The target is a DUF4440 domain-containing protein from an Actinomycetota bacterium.

Target sequence: MNPNPDTAGRASSTIDLAELLQRYSDAWHRHDLDAIMSMHTDDTVFHLHNGNGAAVGAPQVREAFQLALAVYPDLSATQTAVEIGETHALVQSVMRSSAAGRVVEAEAVDVFRFVDGLISRKDTYLDTAALAG

Starting binder sequence: MKRLTLEDVEKGLVVVADDDDRLKIVIEREGNLLTVKFSTDGKPIFDFEYRGKDDEELEKQLEKVLEVANKMYDERYR

All structures and binding effects described here are computed predictions, not measurements.

## Step 1: Binder loop position 52

The mutation p.Gly52Leu is predicted to make the binder bind worse. Glycine only grazes target Ala100, and leucine gets no further. Binder Tyr50 gains contact with target Tyr72, while binder Arg76 stops resting against target Glu63. The loop may need glycine's backbone freedom. The starting design remains the current lead.

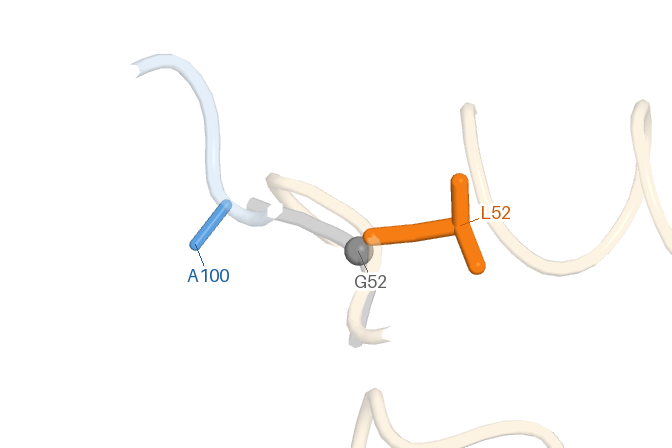
Binder p.Gly52Leu near target Ala100, with the old side chain in gray, the new one in orange and the target in blue. The close-ups each come from a single predicted structure, whose polar contacts are dashed; a bond that most other predictions lack is treated as absent in the text.

## Step 2: Binder helix position 71

The p.Lys71Phe variant is dropped, with weaker predicted binding. Lysine hardly reaches target Gln66, whereas the ring lies against it. Binder Glu49 gains a backbone hydrogen bond to target Tyr72, but binder Tyr50 loses target Pro73. A hydrophobic ring may earn little beside a polar glutamine.

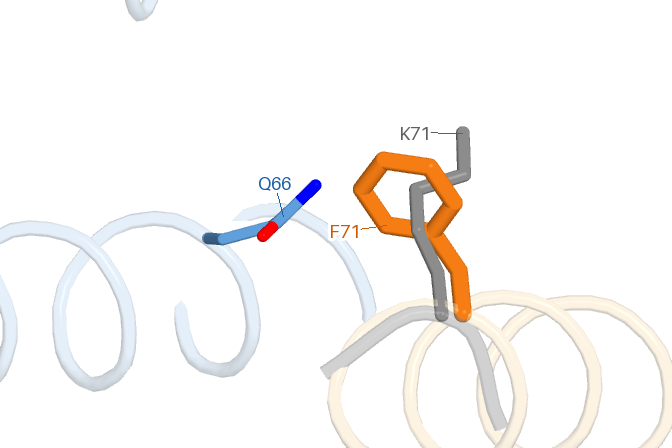
Binder p.Lys71Phe beside target Gln66.

## Step 3: Binder positions 41, 48 and 76

Introduce p.Asp41Gln + p.Phe48Asn + p.Arg76His and predicted binding falls sharply, with no reliable placement on the target. In the current lead, binder Asp41 hydrogen-bonds to target Gln60, and binder Arg76 forms a salt bridge with target Glu63. Binder Phe48 nestles among target Leu48, Ala68, Val71, Tyr72 and Thr128. Small, polar asparagine seems ill suited to that largely hydrophobic patch, but the mutations cannot be judged separately.

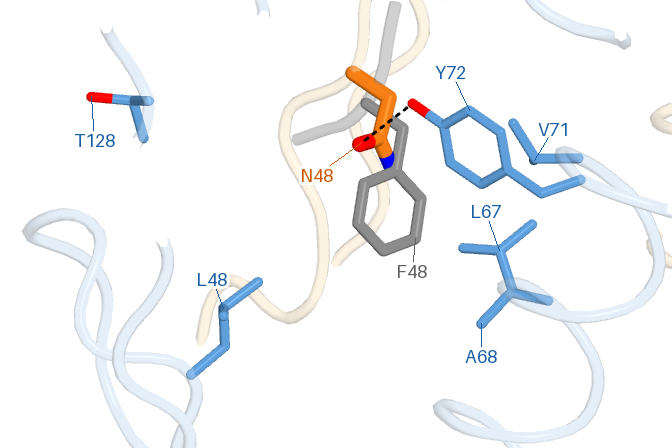
Binder p.Phe48Asn with target Leu48, Leu67, Ala68, Val71, Tyr72 and Thr128.

## Step 4: Binder helix position 72

With p.Met72Ile, the binder is predicted to bind better, and this becomes the current lead. Both side chains lie against target Glu63 and Leu67. Binder Gln61 loses its hydrogen bond to the target Val71 backbone, and binder Arg76 loses its packing against target Glu63, so the contacts do not explain the gain. Possibly the less flexible isoleucine covers the same surface at a lower cost in freedom.

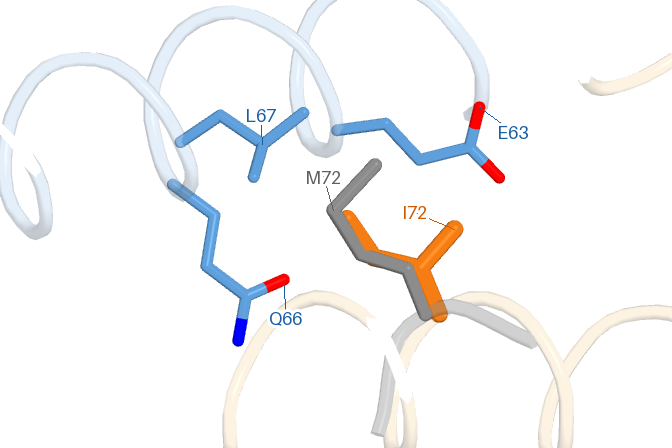
Binder p.Met72Ile with target Glu63, Gln66 and Leu67.

## Step 5: Binder positions 45, 53 and 65

The p.Ile45Ser + p.Lys53Ser + p.Val65Phe variant is dropped: predicted binding is far worse and its position is uncertain. Binder Ile45 had covered target Ala54 and Ala55, binder Lys53 had met target Ala100 and Gly101, and binder Val65 had fitted against target Ala70 and Val71. The serines remove nonpolar surface and phenylalanine may crowd a snug site; any of these could contribute.

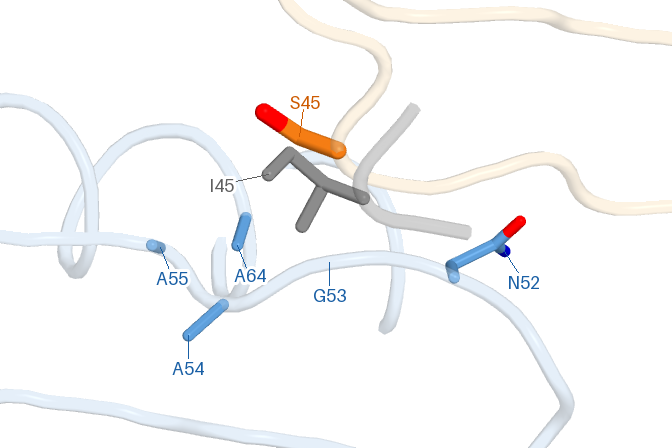
Binder p.Ile45Ser near target Asn52, Gly53, Ala54, Ala55 and Ala64.

## Step 6: Binder strand position 45

Introduce p.Ile45Lys and the prediction is a decline in binding. Lysine trades hydrophobic contact with target Ala54 and Ala55 for a hydrogen bond to the Ala54 backbone. Binder Phe38 loses target Ala64, and binder Thr40 and Asp41 lose target Gln60. Gains elsewhere, including a hydrogen bond from binder Asp47 to target Asn52, do not compensate. These alanines appear to prefer a nonpolar partner.

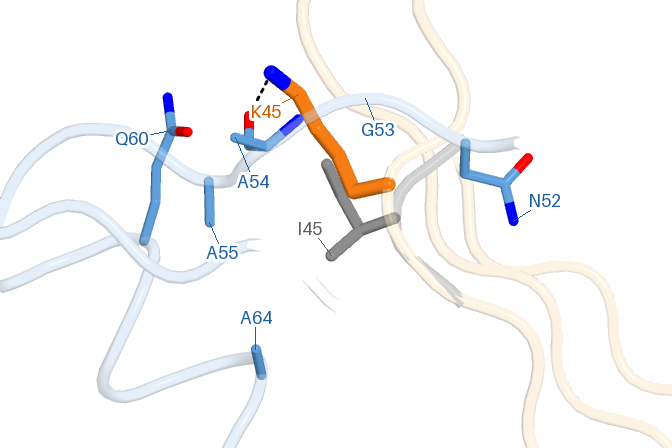
Binder p.Ile45Lys with target Asn52, Gly53, Ala54, Ala55, Gln60 and Ala64.

## Step 7: Binder positions 43, 45 and 72

Together, p.Lys43Ala + p.Ile45Leu + p.Ile72Thr make predicted binding much worse. Alanine gives up binder Lys43's hydrogen bond to the target Ala54 backbone. Leucine keeps target Ala54 and Ala55 and adds Gly53. Threonine keeps target Glu63 and hydrogen-bonds to Gln66, but leaves Leu67. Binder Phe48 also loses target Thr128. Uncovering the hydrophobic target Leu67 is a plausible cost, though this step does not isolate it.

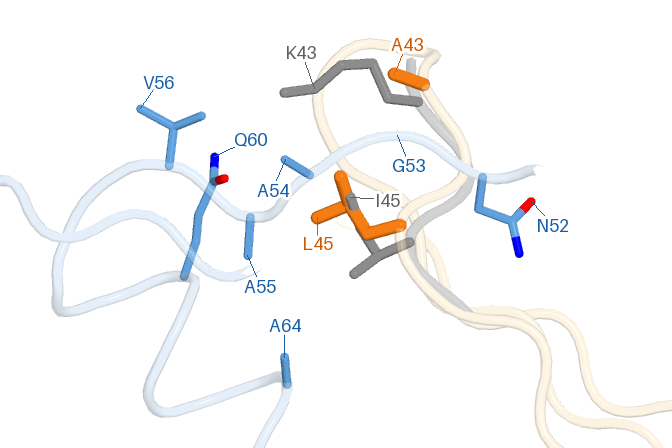
Binder p.Ile45Leu + p.Lys43Ala near target Gly53, Ala54, Ala55 and Gln60.

## Step 8: Binder positions 36, 61 and 68

The p.Val36Glu + p.Gln61Phe + p.Val68Tyr variant is dropped, with far weaker predicted binding and no dependable bound arrangement. Binder Val36 had touched target Val71, and binder Val68 had sat against target Gln66, Leu67 and Ala70. Binder Gln61 had hydrogen-bonded to the target Ala70 backbone and touched Pro73. A charge beside nonpolar surface, or large rings in a close fit, could be responsible.

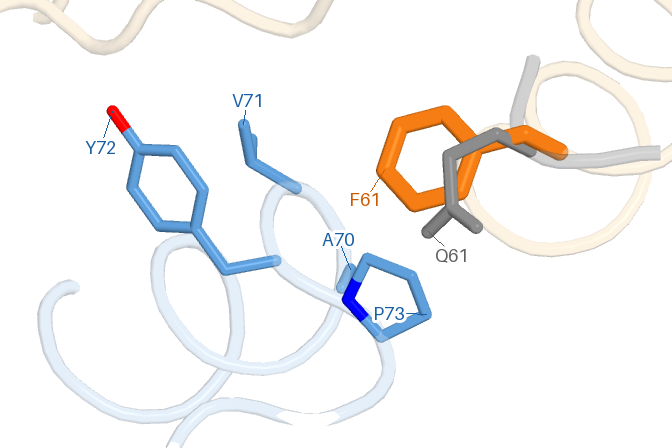
Binder p.Gln61Phe, laid onto the earlier design's pose, with target Ala70, Val71, Tyr72 and Pro73.

## Step 9: Binder loop position 53

Introduce p.Lys53Asn and predicted binding hardly shifts, so the current lead stays. The shorter asparagine keeps target Ala100 but lets go of Gly101. Binder Gln61 regains its bond to the target Val71 backbone, while binder Tyr50 loses target Pro73. Lysine's length and charge seem dispensable here.

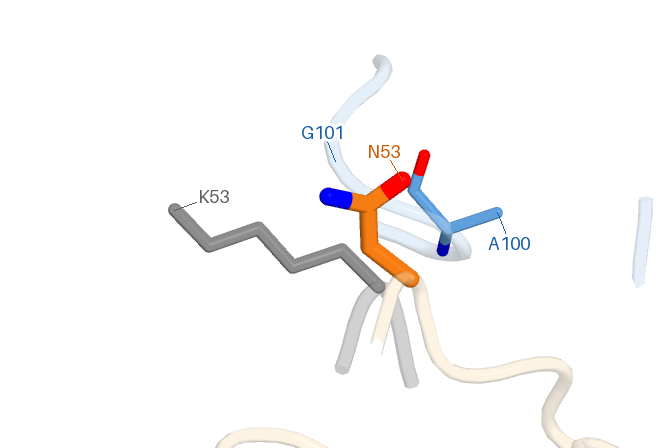
Binder p.Lys53Asn beside target Ala100 and Gly101.

## Step 10: Binder helix position 61

The mutation p.Gln61Ala leaves predicted binding about the same and is not kept. Alanine makes no lasting target contact, giving up glutamine's hydrogen bond to the target Ala70 backbone and its contact with Pro73. Binder Tyr50 loses target Pro73 too. A hydrogen bond can be worth little, perhaps because water satisfies the same groups.

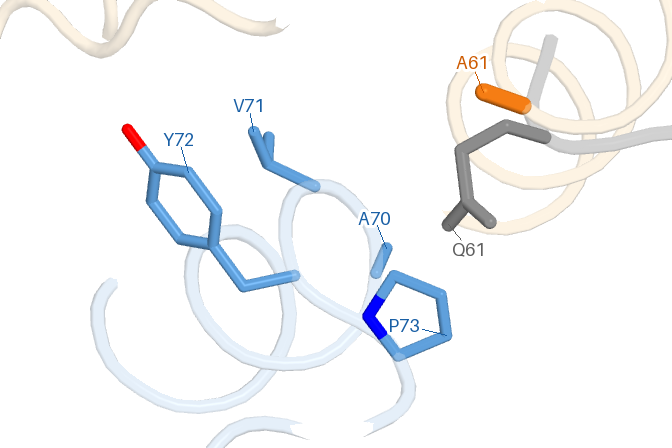
Binder p.Gln61Ala with target Ala70, Val71, Tyr72 and Pro73.

## Step 11: Binder strand positions 45, 46 and 48

The p.Ile45Arg + p.Phe46Ala + p.Phe48Val variant is dropped: it is predicted to bind far worse and cannot be placed reliably. Arginine puts a charge where binder Ile45 met target Ala54 and Ala55. Alanine removes the ring that touched target Ala64 and Leu67, and valine removes the ring that reached target Val71, Tyr72 and their neighbors. The combined loss of hydrophobic surface is a likely cause.

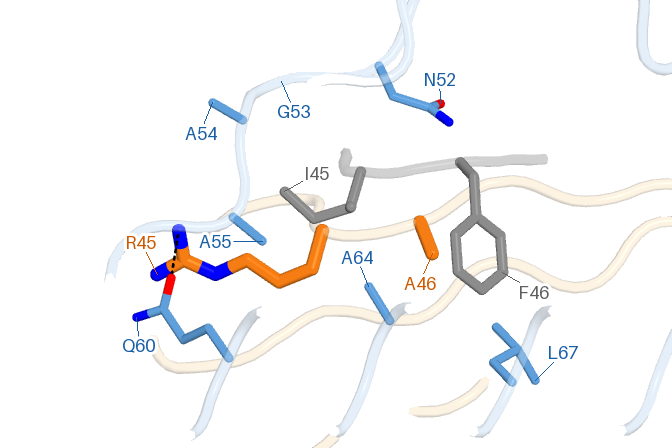
Binder p.Ile45Arg + p.Phe46Ala near target Ala54, Ala55, Ala64 and Leu67.

## Step 12: Binder helix position 64

Introduce p.Lys64Tyr and there is no real shift in predicted binding, so it is not carried forward. Tyrosine settles against target Ala70, which lysine only brushes, and binder Gln61 regains its bond to the target Val71 backbone. Extra contact at this apparently peripheral site seems to buy little.

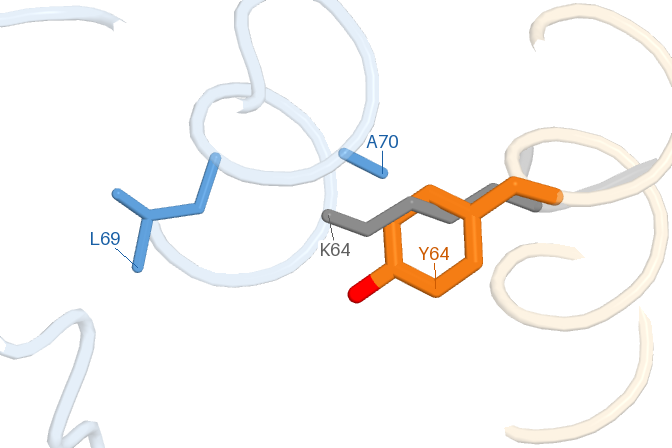
Binder p.Lys64Tyr beside target Leu69 and Ala70.

## Step 13: Binder strand positions 43, 46 and 49

With p.Lys43Trp + p.Phe46Val + p.Glu49Gln, the binder is predicted to bind better, and all three enter the current lead. Tryptophan gives up lysine's bond to the target Ala54 backbone and finds no stable partner. Binder Phe46 had pressed against target Ala64 and Leu67; valine only skims target Phe46, Leu48, Asn52 and Ala64. Glutamine keeps glutamate's faint contacts with target Val71, Tyr72 and Ala132 and also brushes Ala129 and Leu131.

Binder Phe48 now reaches target Leu67, while binder Asp41 loses target Gln60 and binder Arg51 stops packing against target Ala100. The smaller valine may let binder Phe48 seat better, or removing glutamate's charge may suit the mostly nonpolar surroundings. No single mutation can take the credit.

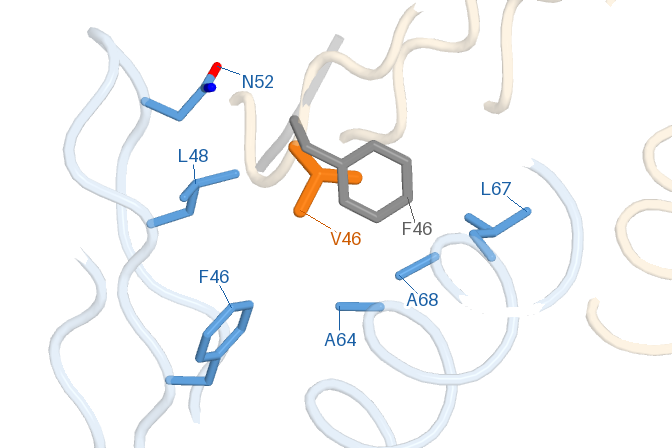
Binder p.Phe46Val with target Phe46, Leu48, Asn52, Ala64, Leu67 and Ala68.

## Step 14: Binder strand position 44

The p.Pro44Thr variant is dropped, with weaker predicted binding. The backbone hydrogen bond to target Gly53 survives, and binder Arg51 again rests against target Ala100, so the contacts leave the decline unexplained. Proline's rigidity may help hold the strand in shape.

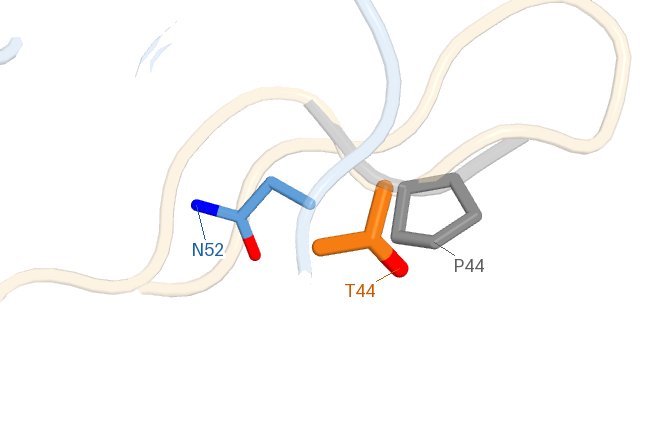
Binder p.Pro44Thr near target Asn52.

## Step 15: Binder strand position 48

Introduce p.Phe48Pro and predicted binding drops steeply as the binder shifts on the target. The ring had engaged target Leu67, Ala68, Val71, Tyr72 and Thr128; proline keeps only Val71. Binder Val36 loses target Val71, and binder Tyr50 loses target Pro73 and Ala99. New contacts from binder Val46, Asp47 and Gln49 do not make up for this. The ring looks like an anchor, although proline may also distort the strand.

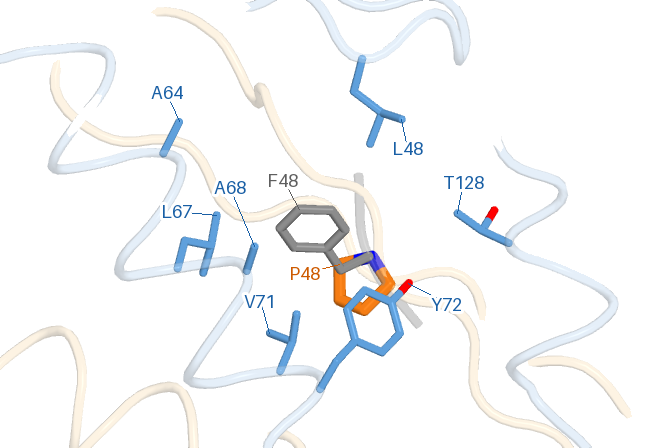
Binder p.Phe48Pro with target Leu67, Ala68, Val71, Tyr72 and Thr128.

## Step 16: Binder helix position 65

The mutation p.Val65Thr makes predicted binding far worse, and it is discarded. Valine fits closely against target Ala70 and Val71, whereas threonine makes only glancing contact. The two have nearly the same shape, so the likely cost is replacing a methyl with a hydroxyl against nonpolar surface.

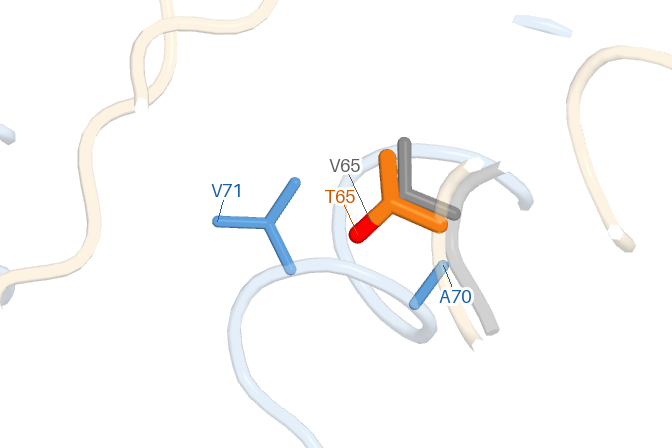
Binder p.Val65Thr beside target Ala70 and Val71.

## Step 17: Binder strand position 50

The p.Tyr50His variant brings no real predicted gain or loss, and the current lead stays. Histidine lies against target Pro73 and Ala99 as tyrosine does, and binder Arg51 regains its packing against target Ala100. Either flat ring appears to serve.

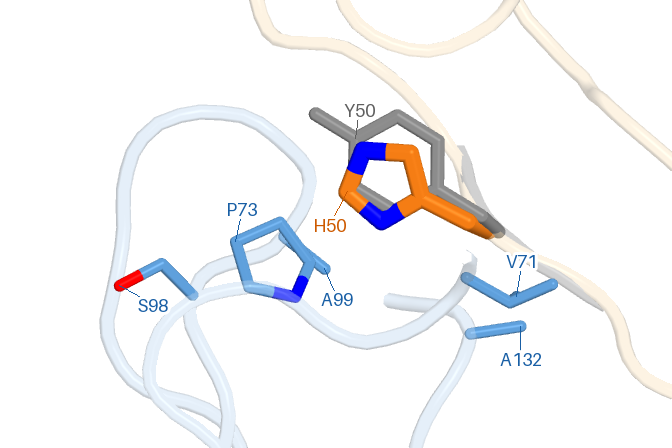
Binder p.Tyr50His with target Val71, Pro73, Ser98, Ala99 and Ala132.

## Step 18: Binder positions 51, 53 and 57

Introduce p.Arg51Tyr + p.Lys53Met + p.Glu57Val and predicted binding declines sharply, so none is kept. Tyrosine retains the backbone pairing with target Ala132 and leans on that residue, but loses arginine's bonds to the target Ala100 and Gly133 backbones. Methionine meets target Arg102 instead of Gly101. Valine grazes target Ala99 and Ala100, where glutamate grazed Ala100 and Gly101. Binder Phe48 loses target Thr128. The lost hydrogen bonds may matter, but the effects cannot be separated.

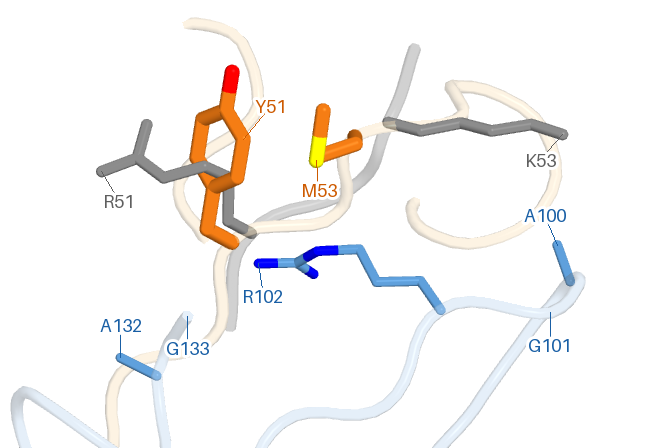
Binder p.Arg51Tyr + p.Lys53Met with target Ala100, Gly101, Arg102, Ala132 and Gly133.

## The final design and what the target wants

The best design is the lead from step 13, carrying p.Lys43Trp + p.Phe46Val + p.Glu49Gln + p.Met72Ile. It is predicted to bind far better than the start, with a confidently modelled interface.

Final binder sequence: MKRLTLEDVEKGLVVVADDDDRLKIVIEREGNLLTVKFSTDGWPIVDFQYRGKDDEELEKQLEKVLEVANKIYDERYR

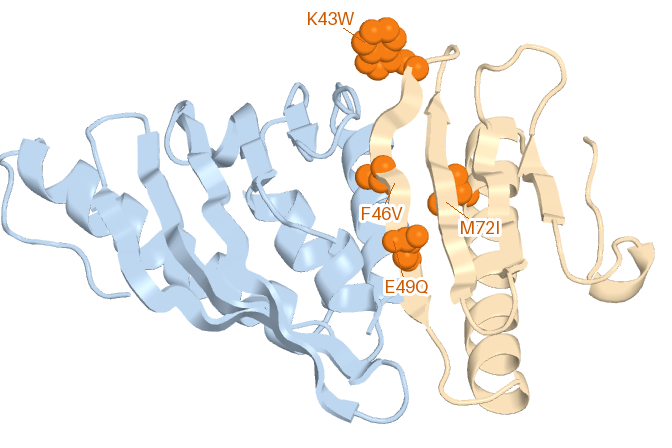
The final complex, with the target in pale blue, the binder in pale orange and side chains that differ from the start as orange spheres.

The predictions favor close hydrophobic cover of the target helix around Leu67, Ala70 and Val71. On the binder, that means phenylalanine at 48, valine at 65 and isoleucine rather than methionine at 72, supported by Val36, Phe38 and Val68. Binder position 45 favors a nonpolar side chain against target Ala54 and Ala55, and position 50 accepts tyrosine or histidine against target Pro73 and Ala99.

Around this core, the best model pairs the backbone of binder Pro44 with target Gly53, and that of binder Arg51 with target Ala100 and Ala132. It also keeps the salt bridge from binder Arg76 to target Glu63, though neither arginine is tested alone. Binder Trp43, Val46 and Gln49 are favored as a set, while positions 53, 61 and 64 tolerate the single mutations tried.

The predictions argue against a charge at binder position 45, a hydroxyl at 65, proline at 48 and phenylalanine at 71, and for leaving binder Pro44 and Gly52 in place. New contacts at the margins are not expected to repay a disturbed hydrophobic center.